# Substitutions in a minibinder against NatE

The target is a domain of the N-terminal methionine N(alpha)-acetyltransferase NatE.

Target sequence: MKPKARSELGDVTVHNIKQLKKLNSVVFPVTYNEKFYKDVLEGGELAKLAYYNDIVVGGVCCRVDKSEEGRRLYIMTLGCLAPYRRLGIGTVMLEHVLKICEKDGNIDNIYLHVQVSNQGAIDFYKKFGFEIIETKKQYYKRIDPADAYVLQKTLKRSDNKKE

Starting binder sequence: MSELYEILNELYENGVLTKEEFTEKLYMVAAMERGDSSIPLVGGYGLESYEEYYEKHKDEFEKLEKELKELYKKLKASQ

Structure prediction before any mutation:
């Protein structure tokens, strides 16, 4: 019987941003520029590192997109090192995102892009009520397949209007 | 889980690697086996393909694989 594994989320700060950069460089098939990480540092709770036994093994970065038609939360990155994926760490990160939306009360939906070949991610998000709402042809420029699905979870809005 | 991840975990569990050494090597092994990502990308465009990244770091990855296998051989010989 294994002892209970310990995972937890922590803030992204100027002191640990290099750790997030390293994680993202090995988890995702593309690289992100310095503006991305500057925005992450300014986003507060929209970004978290995931620790497993005090080792950074995952992370989540989001932004809120505002328009005249409402507010949407975009998951820019959510990832975990392969050996740690079956330990529920992705769920901890996504539940944090859902909690942000619940506290906000004015987010209409959560959305993200995945490669059409990424069945693991598709299955993961579908368990949380995300649906494929669109296929974006040639969305990715330097990787194959280049097509992406847009996955979206529609949220129940609070009584407050977002406009 | 790949052979290199299994070796790495065993080296750490047996005290051959410090936490810092384990973490550094864990990230390198993950980079060598990139394409395991099941998670979405930022809308828009990546700056670099996996193949470009792998080629730039090929010598480092080959050295790491050799190092891990050597350490593992020593561990098994000492048991």
């Amino acid at each position: 019987m294994k002892p209970k594994a310990r995972s937890e989320l922590g803030d992204v700060t100027v002191h640990n941003i290099k750790q997030l950069k390293k994680l993202n460089s090995v988890v995702f098939p593309v690289t992100y520029n310095e503006k991305f990480y500057k925005d992450v540092l300014e986003g507060g709770e929209l970004a978290k590192l995931a620790y497993y036994n005090d080792i950074v093994v995952g992370g989540v970065c989001c932004r809120v997109d505002k328009s005249e038609e409402g507010r949407r939360l975009y998951i820019m990155t959510l990832g975990c090192l392969a050996p740690y994926r079956r330990l529920g760490i992705g769920t901890v990160m996504l539940e944090h995102v859902l909690k942000i939306c619940e506290k906000d009360g004015n987010i209409d939906n959560i959305y993200l892009h995945v490669q059409v070949s990424n069945q693991g991610a598709i299955d993961f998000y579908k368990k949380f009520g995300f649906e494929i709402i669109e296929t974006k042809k040639q969305y990715y420029k330097r990787i194959d397949p280049a097509d992406a699905y847009v996955l979206q979870k529609t949220l129940k809005r609070s009584d407050n209007k977002k406009e | 889980m790949s052979e290199l991840y299994e070796i790495l975990n065993e080296l750490y569990e047996n005290g051959v690697l410090t936490k810092e050494e384990f973490t550094e090597k864990l990230y390198m092994v993950a980079a060598m086996e990139r394409g395991d990502s099941s998670i979405p990308l930022v809308g828009g465009y990546g700056l670099e393909s996996y193949e470009e990244y792998y080629e730039k770091h090929k010598d480092e990855f080959e050295k790491l694989e050799k190092e891990l296998k050597e350490l593992y051989k020593k561990l098994k010989a000492s048991q």

The structures and the effects on binding given below are presumably sensible estimates from a structure prediction model; none has been measured.

## I39Y/G43F

With I39Y/G43F applied, binding to the target is presumably maintained, and the starting design remains the reference. Both substitutions lie in the binder's first strand. I39 rests against target F28, whereas Y39 sits against C80 and R85. G43 has only marginal contact with the target; F43 reaches F28, P29, V30, Y32, Q115, Y140 and I143. The contacts do not explain why this much larger aromatic surface brings no predicted gain.

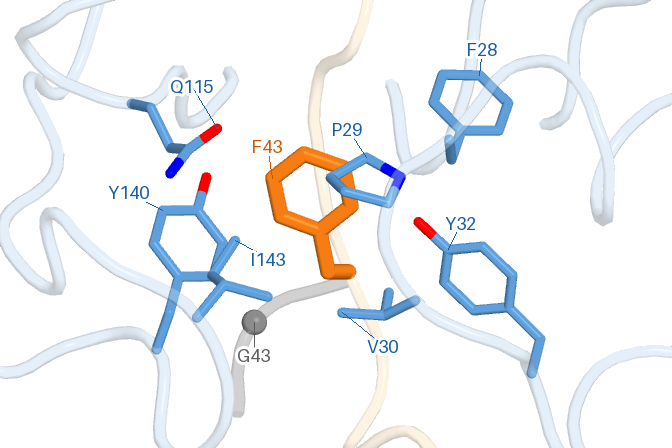
Close-up of G43F, with the old side chain in gray, the new one in orange and target residues F28, P29, V30, Y32, Q115, Y140 and I143 in blue; the old binder is laid onto the new pose. Only one of the repeated predictions is pictured each time, with dashes for its possible hydrogen bonds; only those that persist from model to model count as bonds in the text.

## Y27K/S37A/E52L

Relative to the reference, binding is predicted to deteriorate with Y27K/S37A/E52L, and the mutant is not carried forward. In the reference, Y27 on helix 2 lies against target K22, L23 and L81, and its side chain hydrogen-bonds to the backbone of V56. S37 makes slight contact near V27, R85 and N118, and E52 on helix 3 forms a salt bridge with R142. The mutant's interface is not predicted with confidence, so its new contacts cannot be described. Lysine at position 27 probably suits this site poorly, since it replaces an aromatic ring with a positive charge close to K22, but the three effects cannot be separated.

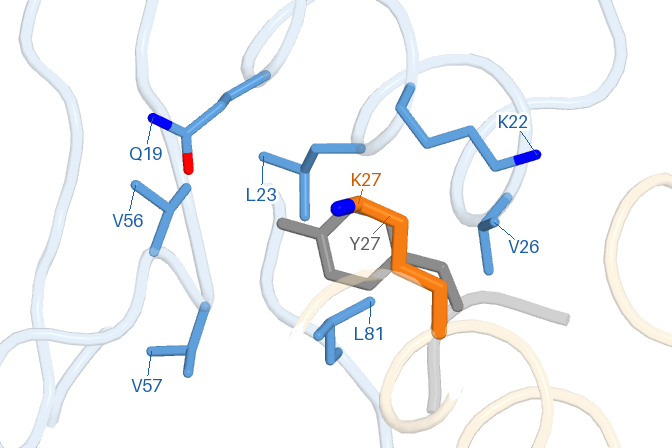
Close-up of Y27K with target residues Q19, K22, L23, V26, V56, V57 and L81.

## P40L/L41A

The likely effect of P40L/L41A is that binding gets stronger, and this mutant becomes the reference. In strand 1, P40 touches target L112 and Y125. L40 instead contacts L78, A121, F124 and Y125, and its backbone hydrogen-bonds to L78 and Y125. L41 sits against F28 and P29, while A41 nestles among I75, T77, L78 and L112, with a backbone hydrogen bond to L78. Nearby, R34 gains contact with V27, the D36 backbone bonds to N118, and the S37 side chain bonds to R85. A plausible reason is that leucine, unlike proline, keeps a backbone N–H and can pair more fully with the target strand. The pair is not tested separately.

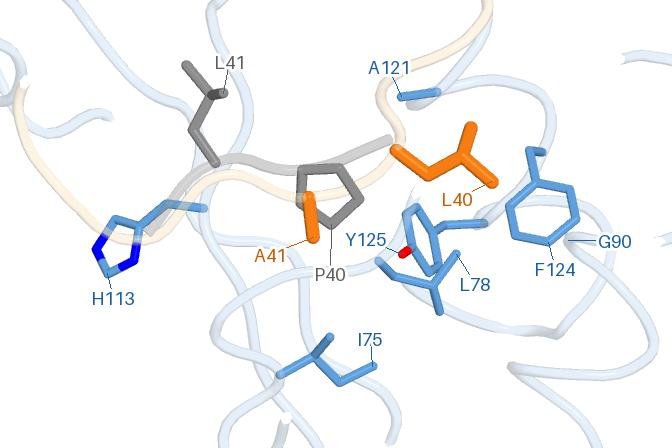
Close-up of P40L and L41A with target residues I75, L78, G90, H113, A121, F124 and Y125, the old binder laid onto the new pose.

## I39S/A41F

What I39S/A41F does to binding is, by prediction, weaken it; the reference stays. I39 now lies against target V27, F28 and P29. S39 gives up that packing for a side-chain hydrogen bond to the V27 backbone, while the backbone bond to N118 persists. A41 loses its contacts with I75, T77, L78 and L112, along with its backbone pairing to L78; F41 lies against P29 and Q115 instead. Backbone bonds from D36 to N118 and from S38 to C80 also disappear. Phenylalanine is probably too bulky for the space alanine fills, though the serine may contribute.

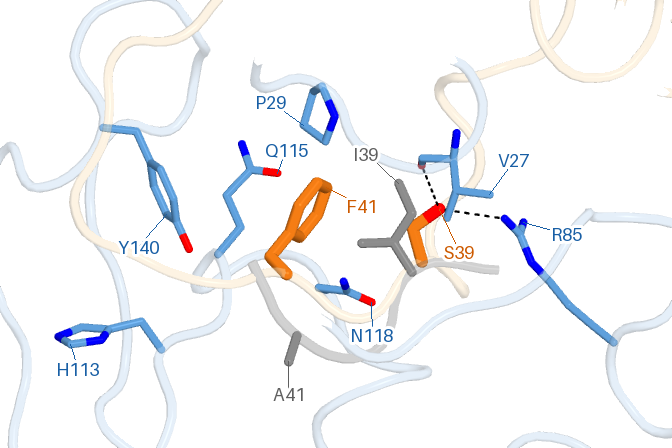
Close-up of A41F and I39S with target residues V27, P29, R85, H113, Q115, N118 and Y140.

## F22W/A31E/L47Q

Carrying F22W/A31E/L47Q, the binder is expected to attach to the target less firmly, so the reference is unchanged. On helix 2, F22 rests against target I55 and A31 against V26; in the loop after strand 1, the L47 backbone hydrogen-bonds to R142. No reliable interface is predicted for the mutant. One likely problem is A31E, which sets a charged side chain where a small nonpolar one meets V26, but no single substitution can be blamed.

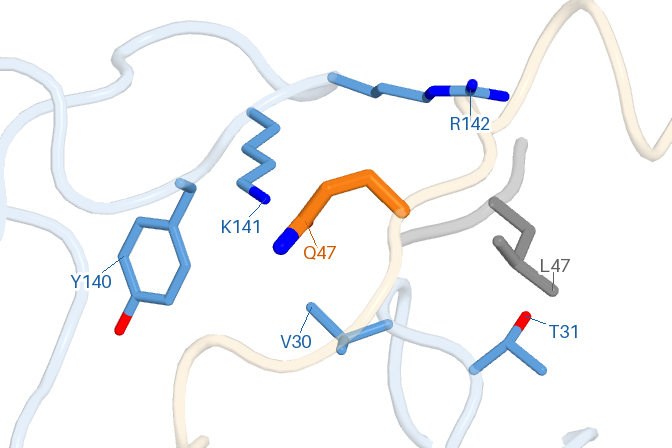
Close-up of L47Q with target residues V30, T31, Y140, K141 and R142.

## K19M/G46Q/L47Y

With K19M/G46Q/L47Y applied, binding to the target is presumably maintained, and the reference stays in place. On helix 2, K19 lies beside target D54, while M19 shifts to I55. Q46 adds little to the light contact made by G46. Y47 covers P29, V30, Y140 and K141 but loses the backbone hydrogen bond to R142. Elsewhere, T23 gains I55 and the S38 side chain bonds to the C80 backbone, while R34 loses V27 and A41 loses T77. These gains and losses may roughly cancel.

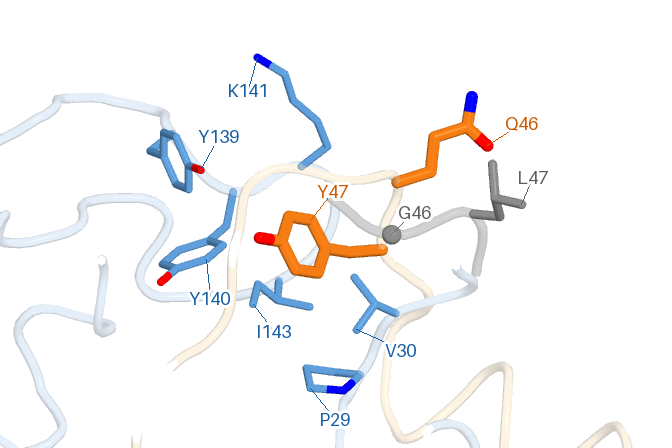
Close-up of L47Y and G46Q with target residues P29, V30, Y139, Y140, K141 and I143, the old binder laid onto the new pose.

## N9F/Y45E

Relative to the reference, binding is predicted to improve with N9F/Y45E, which becomes the new reference. N9 on helix 1 has no lasting contact with the target; F9 lies against P83 and Y84. In the loop after strand 1, Y45 only grazes V30 and T31, whereas E45 sits against K141. K19 moves from D54 to I55, A30 moves from L81 to V26, and R34 loses V27. Both new side chains suit their neighbors: an aromatic ring beside proline and tyrosine, and a negative charge beside lysine. Their separate shares are unknown.

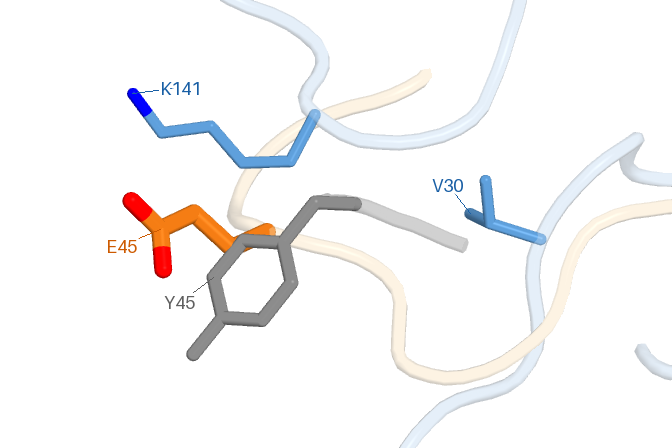
Close-up of Y45E with target residues V30 and K141.

## V42P/G43K

The likely effect of V42P/G43K is that binding gets neither stronger nor weaker, and the reference is retained. V42 contacts target F28, P29 and Y140, with backbone hydrogen bonds to H113 and Y140; P42 keeps none of these and touches Y74. G43 loses its backbone bonds to Y32 and M76, and K43 makes only faint contact with Y139. L40 and A41 lose their backbone pairing with L78, while S38 gains F28 and a backbone bond to N118. So many losses would suggest weaker binding, and the contacts do not account for the predicted tie.

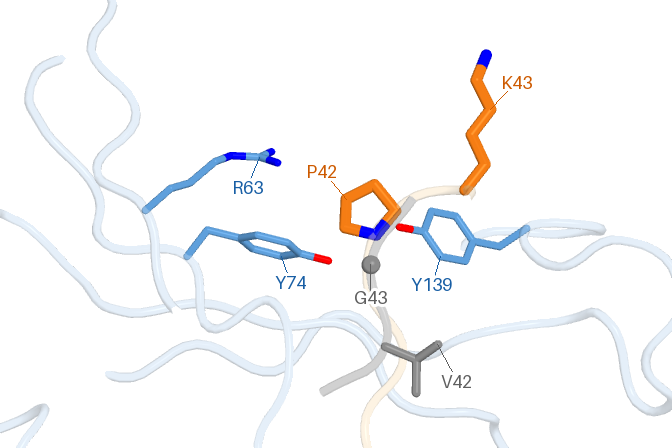
Close-up of V42P and G43K with target residues R63, Y74 and Y139, the old binder laid onto the new pose.

## Y27D/S38I/E48W

What Y27D/S38I/E48W does to binding is, by prediction, weaken it greatly; the reference stands. Y27 lies among target K22, L23, V26 and L81, and its side chain hydrogen-bonds to the V56 backbone. The S38 backbone pairs with C80, and E48 touches T31 and bonds to it through the backbone. The mutant has no dependable predicted interface. Aspartate is much smaller than tyrosine and cannot supply its aromatic surface, a likely but not isolated cause.

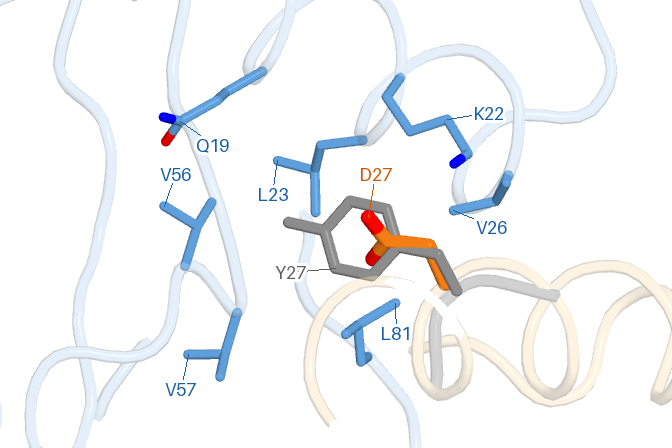
Close-up of Y27D with target residues Q19, K22, L23, V26, V56, V57 and L81.

## L40A/E48F

Carrying L40A/E48F, the binder is expected to attach to the target with equal firmness, and the reference does not change. A40 keeps contact with target L78 and Y125 but loses A121, F124 and the backbone hydrogen bonds to L78 and Y125. E48 gives up its contact and backbone bonding with T31, and F48 lies against P29. The new aromatic contact may offset part of what the smaller alanine loses, but the pair cannot show this.

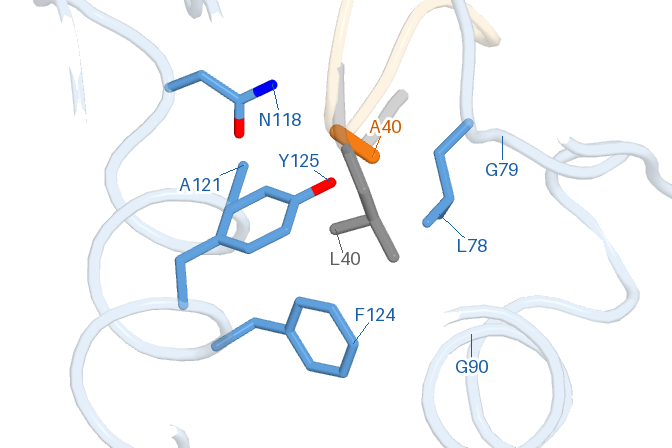
Close-up of L40A with target residues L78, G79, G90, N118, A121, F124 and Y125.

## E33N/S38D

With E33N/S38D applied, binding to the target is presumably enhanced, and the mutant becomes the reference. Position 33, in the loop after helix 2, has no lasting target contact before or after. In strand 1, D38 keeps the backbone pairing of S38 with target C80 and adds side-chain contact with C80 and R85. S37 also gains V27. The negative charge of aspartate beside R85 is a reasonable explanation, although E33N is not excluded as a contributor.

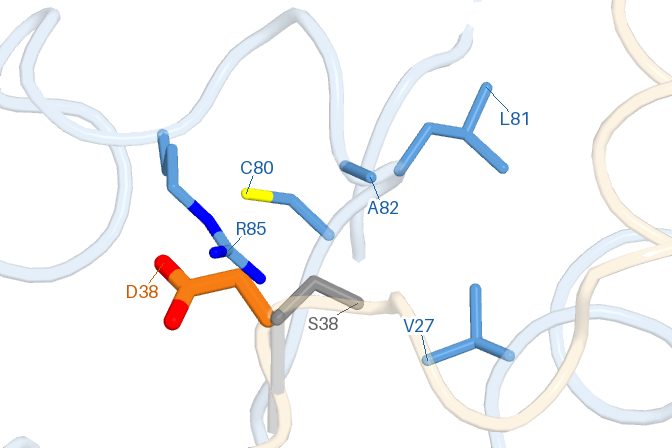
Close-up of S38D with target residues V27, C80, L81, A82 and R85.

## M1A/T23M/L26K

Relative to the reference, binding is predicted to deteriorate sharply with M1A/T23M/L26K, and the mutant is set aside. M1 lies against target P83, T23 has slight contact with I55, and L26 on helix 2 rests against L81 and Y84. The mutant's interface cannot be modelled with confidence. L26K probably hurts by placing a charge at a largely nonpolar contact, though M1A also shortens a side chain that meets the target.

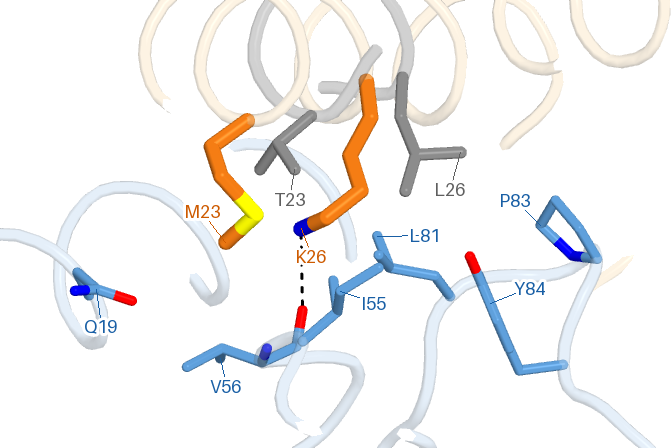
Close-up of L26K and T23M with target residues Q19, I55, V56, L81, P83 and Y84.

## G44A/E48Y

The likely effect of G44A/E48Y is that binding gets weaker, and the reference is kept. A44 retains the backbone hydrogen bond of G44 to target Y139 and adds contact with Y139 and Y140. E48 lies at the fringe of R142 and I143, while Y48 meets V30. Losses appear elsewhere: R34 leaves V26, the S37 backbone bond to R85 breaks, and E45 no longer touches K141. These losses may outweigh the local gains.

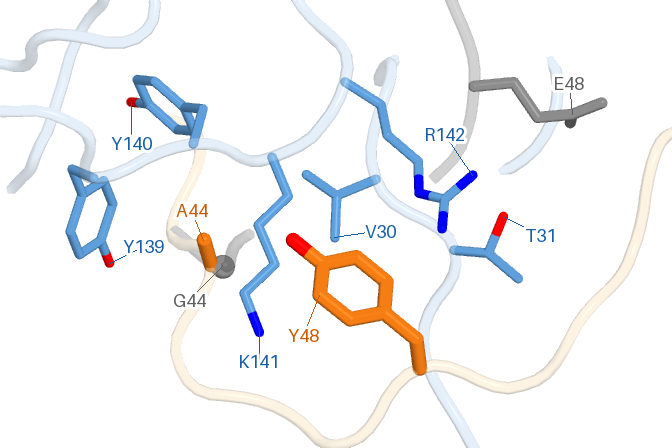
Close-up of G44A and E48Y with target residues V30, T31, Y139, Y140, K141 and R142.

## E6R/L47S/Y50D

What E6R/L47S/Y50D does to binding is, by prediction, strengthen it, and this mutant becomes the reference. Position 6 on helix 1 has no lasting target contact in either form. L47 touches target T31 and bonds to R142 through its backbone. S47 keeps both and adds a backbone pairing with P29 and side-chain hydrogen bonds to T31. On helix 3, Y50 lies against P29, but D50 hardly meets it. R34 gains P29 while losing side-chain bonds to the backbones of S25 and F28. The small, polar serine probably helps at T31, but its effect is not isolated.

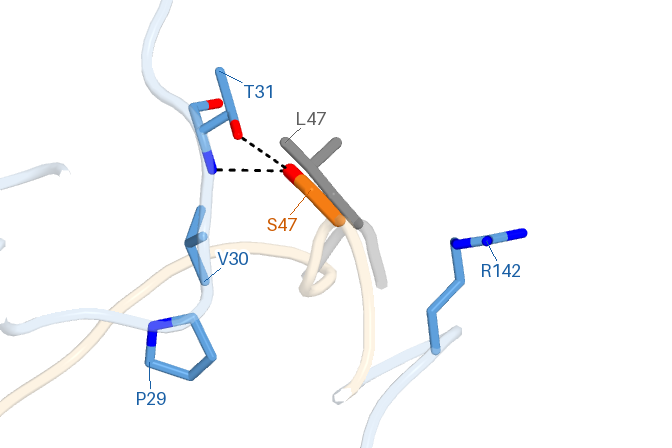
Close-up of L47S with target residues P29, V30, T31 and R142.

## I39N/A41D

Carrying I39N/A41D, the binder is expected to attach to the target far less firmly, so the reference holds. I39 loses its contacts with target V27 and F28; N39 gains a side-chain hydrogen bond to R85 and keeps the backbone bond to N118. A41 gives up I75, L78 and L112 and its backbone pairing with L78, leaving D41 with only loose contacts. R34, D36 and S37 each lose a contact as well. Two polar side chains replacing nonpolar ones in this strand probably explain the drop.

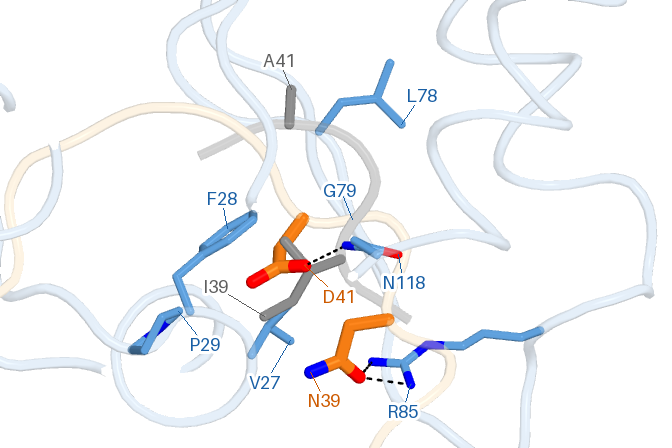
Close-up of A41D and I39N with target residues V27, F28, P29, L78, G79, R85 and N118.

## K19R/L40A

With K19R/L40A applied, binding to the target is presumably reduced, and the reference is unchanged. R19 keeps the salt bridge to target D54 and the contact with I55 but loses the side-chain hydrogen bond to the N53 backbone. A40 again loses A121, F124 and the backbone bonds to L78 and Y125, and S37 drops its contacts with V26, V27 and R85. Alanine's smaller nonpolar surface is a likely factor, with K19R possibly adding to it.

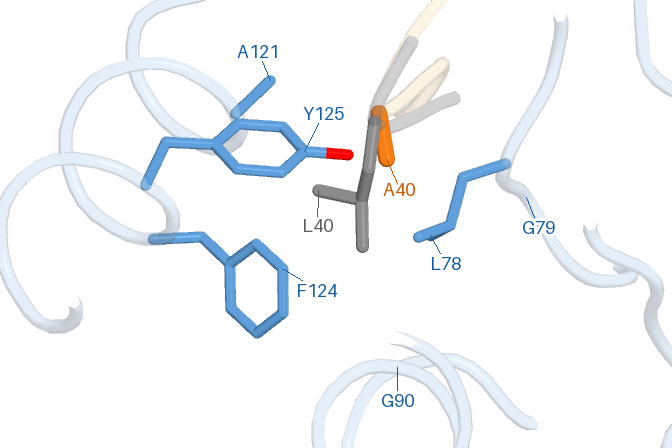
Close-up of L40A with target residues L78, G79, G90, A121, F124 and Y125.

## Final design

The overall best is the reference carrying N9F, P40L, L41A, Y45E, E33N, S38D, E6R, L47S and Y50D. It is predicted to bind far better than the starting design.

Final binder sequence: MSELYRILFELYENGVLTKEEFTEKLYMVAAMNRGDSDILAVGGEGSESDEEYYEKHKDEFEKLEKELKELYKKLKASQ

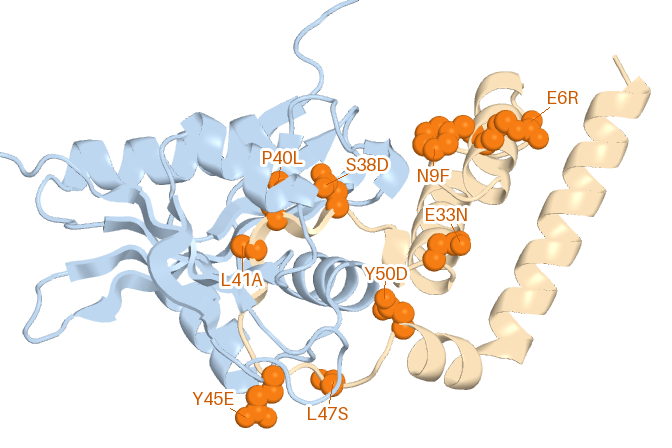
The whole final complex, with the target in pale blue, the binder in pale orange and the side chains that differ from the start as orange spheres.

## What this target wants from a binder

The predictions favor a strand at binder positions 38–43 that pairs through its backbone with target L78, C80, M76 and H113. Within it, position 41 favors a small alanine; mutants with phenylalanine or aspartate there fare worse. Position 40 favors leucine against A121, F124 and Y125, although alanine is tolerated in one pair and not in another. Position 39 appears best kept nonpolar: tyrosine is neutral, while serine and asparagine occur only in weaker mutants. Position 43 tolerates change without reward.

Helix 2 supplies the other main surface. Y27 should probably stay aromatic, and L26 and F22 nonpolar, facing L81, Y84 and I55. Lysine at position 19 suits D54. On helix 1, phenylalanine at position 9 suits P83 and Y84.

At the edges, charge and polarity seem useful: aspartate at 38 near R85, glutamate at 45 near K141, and serine at 47 near T31. Aromatic residues at position 48 never appear in an improved mutant. The features to avoid are charges facing the nonpolar patches and bulk at position 41. Most of these lessons come from combined substitutions, so they remain tentative.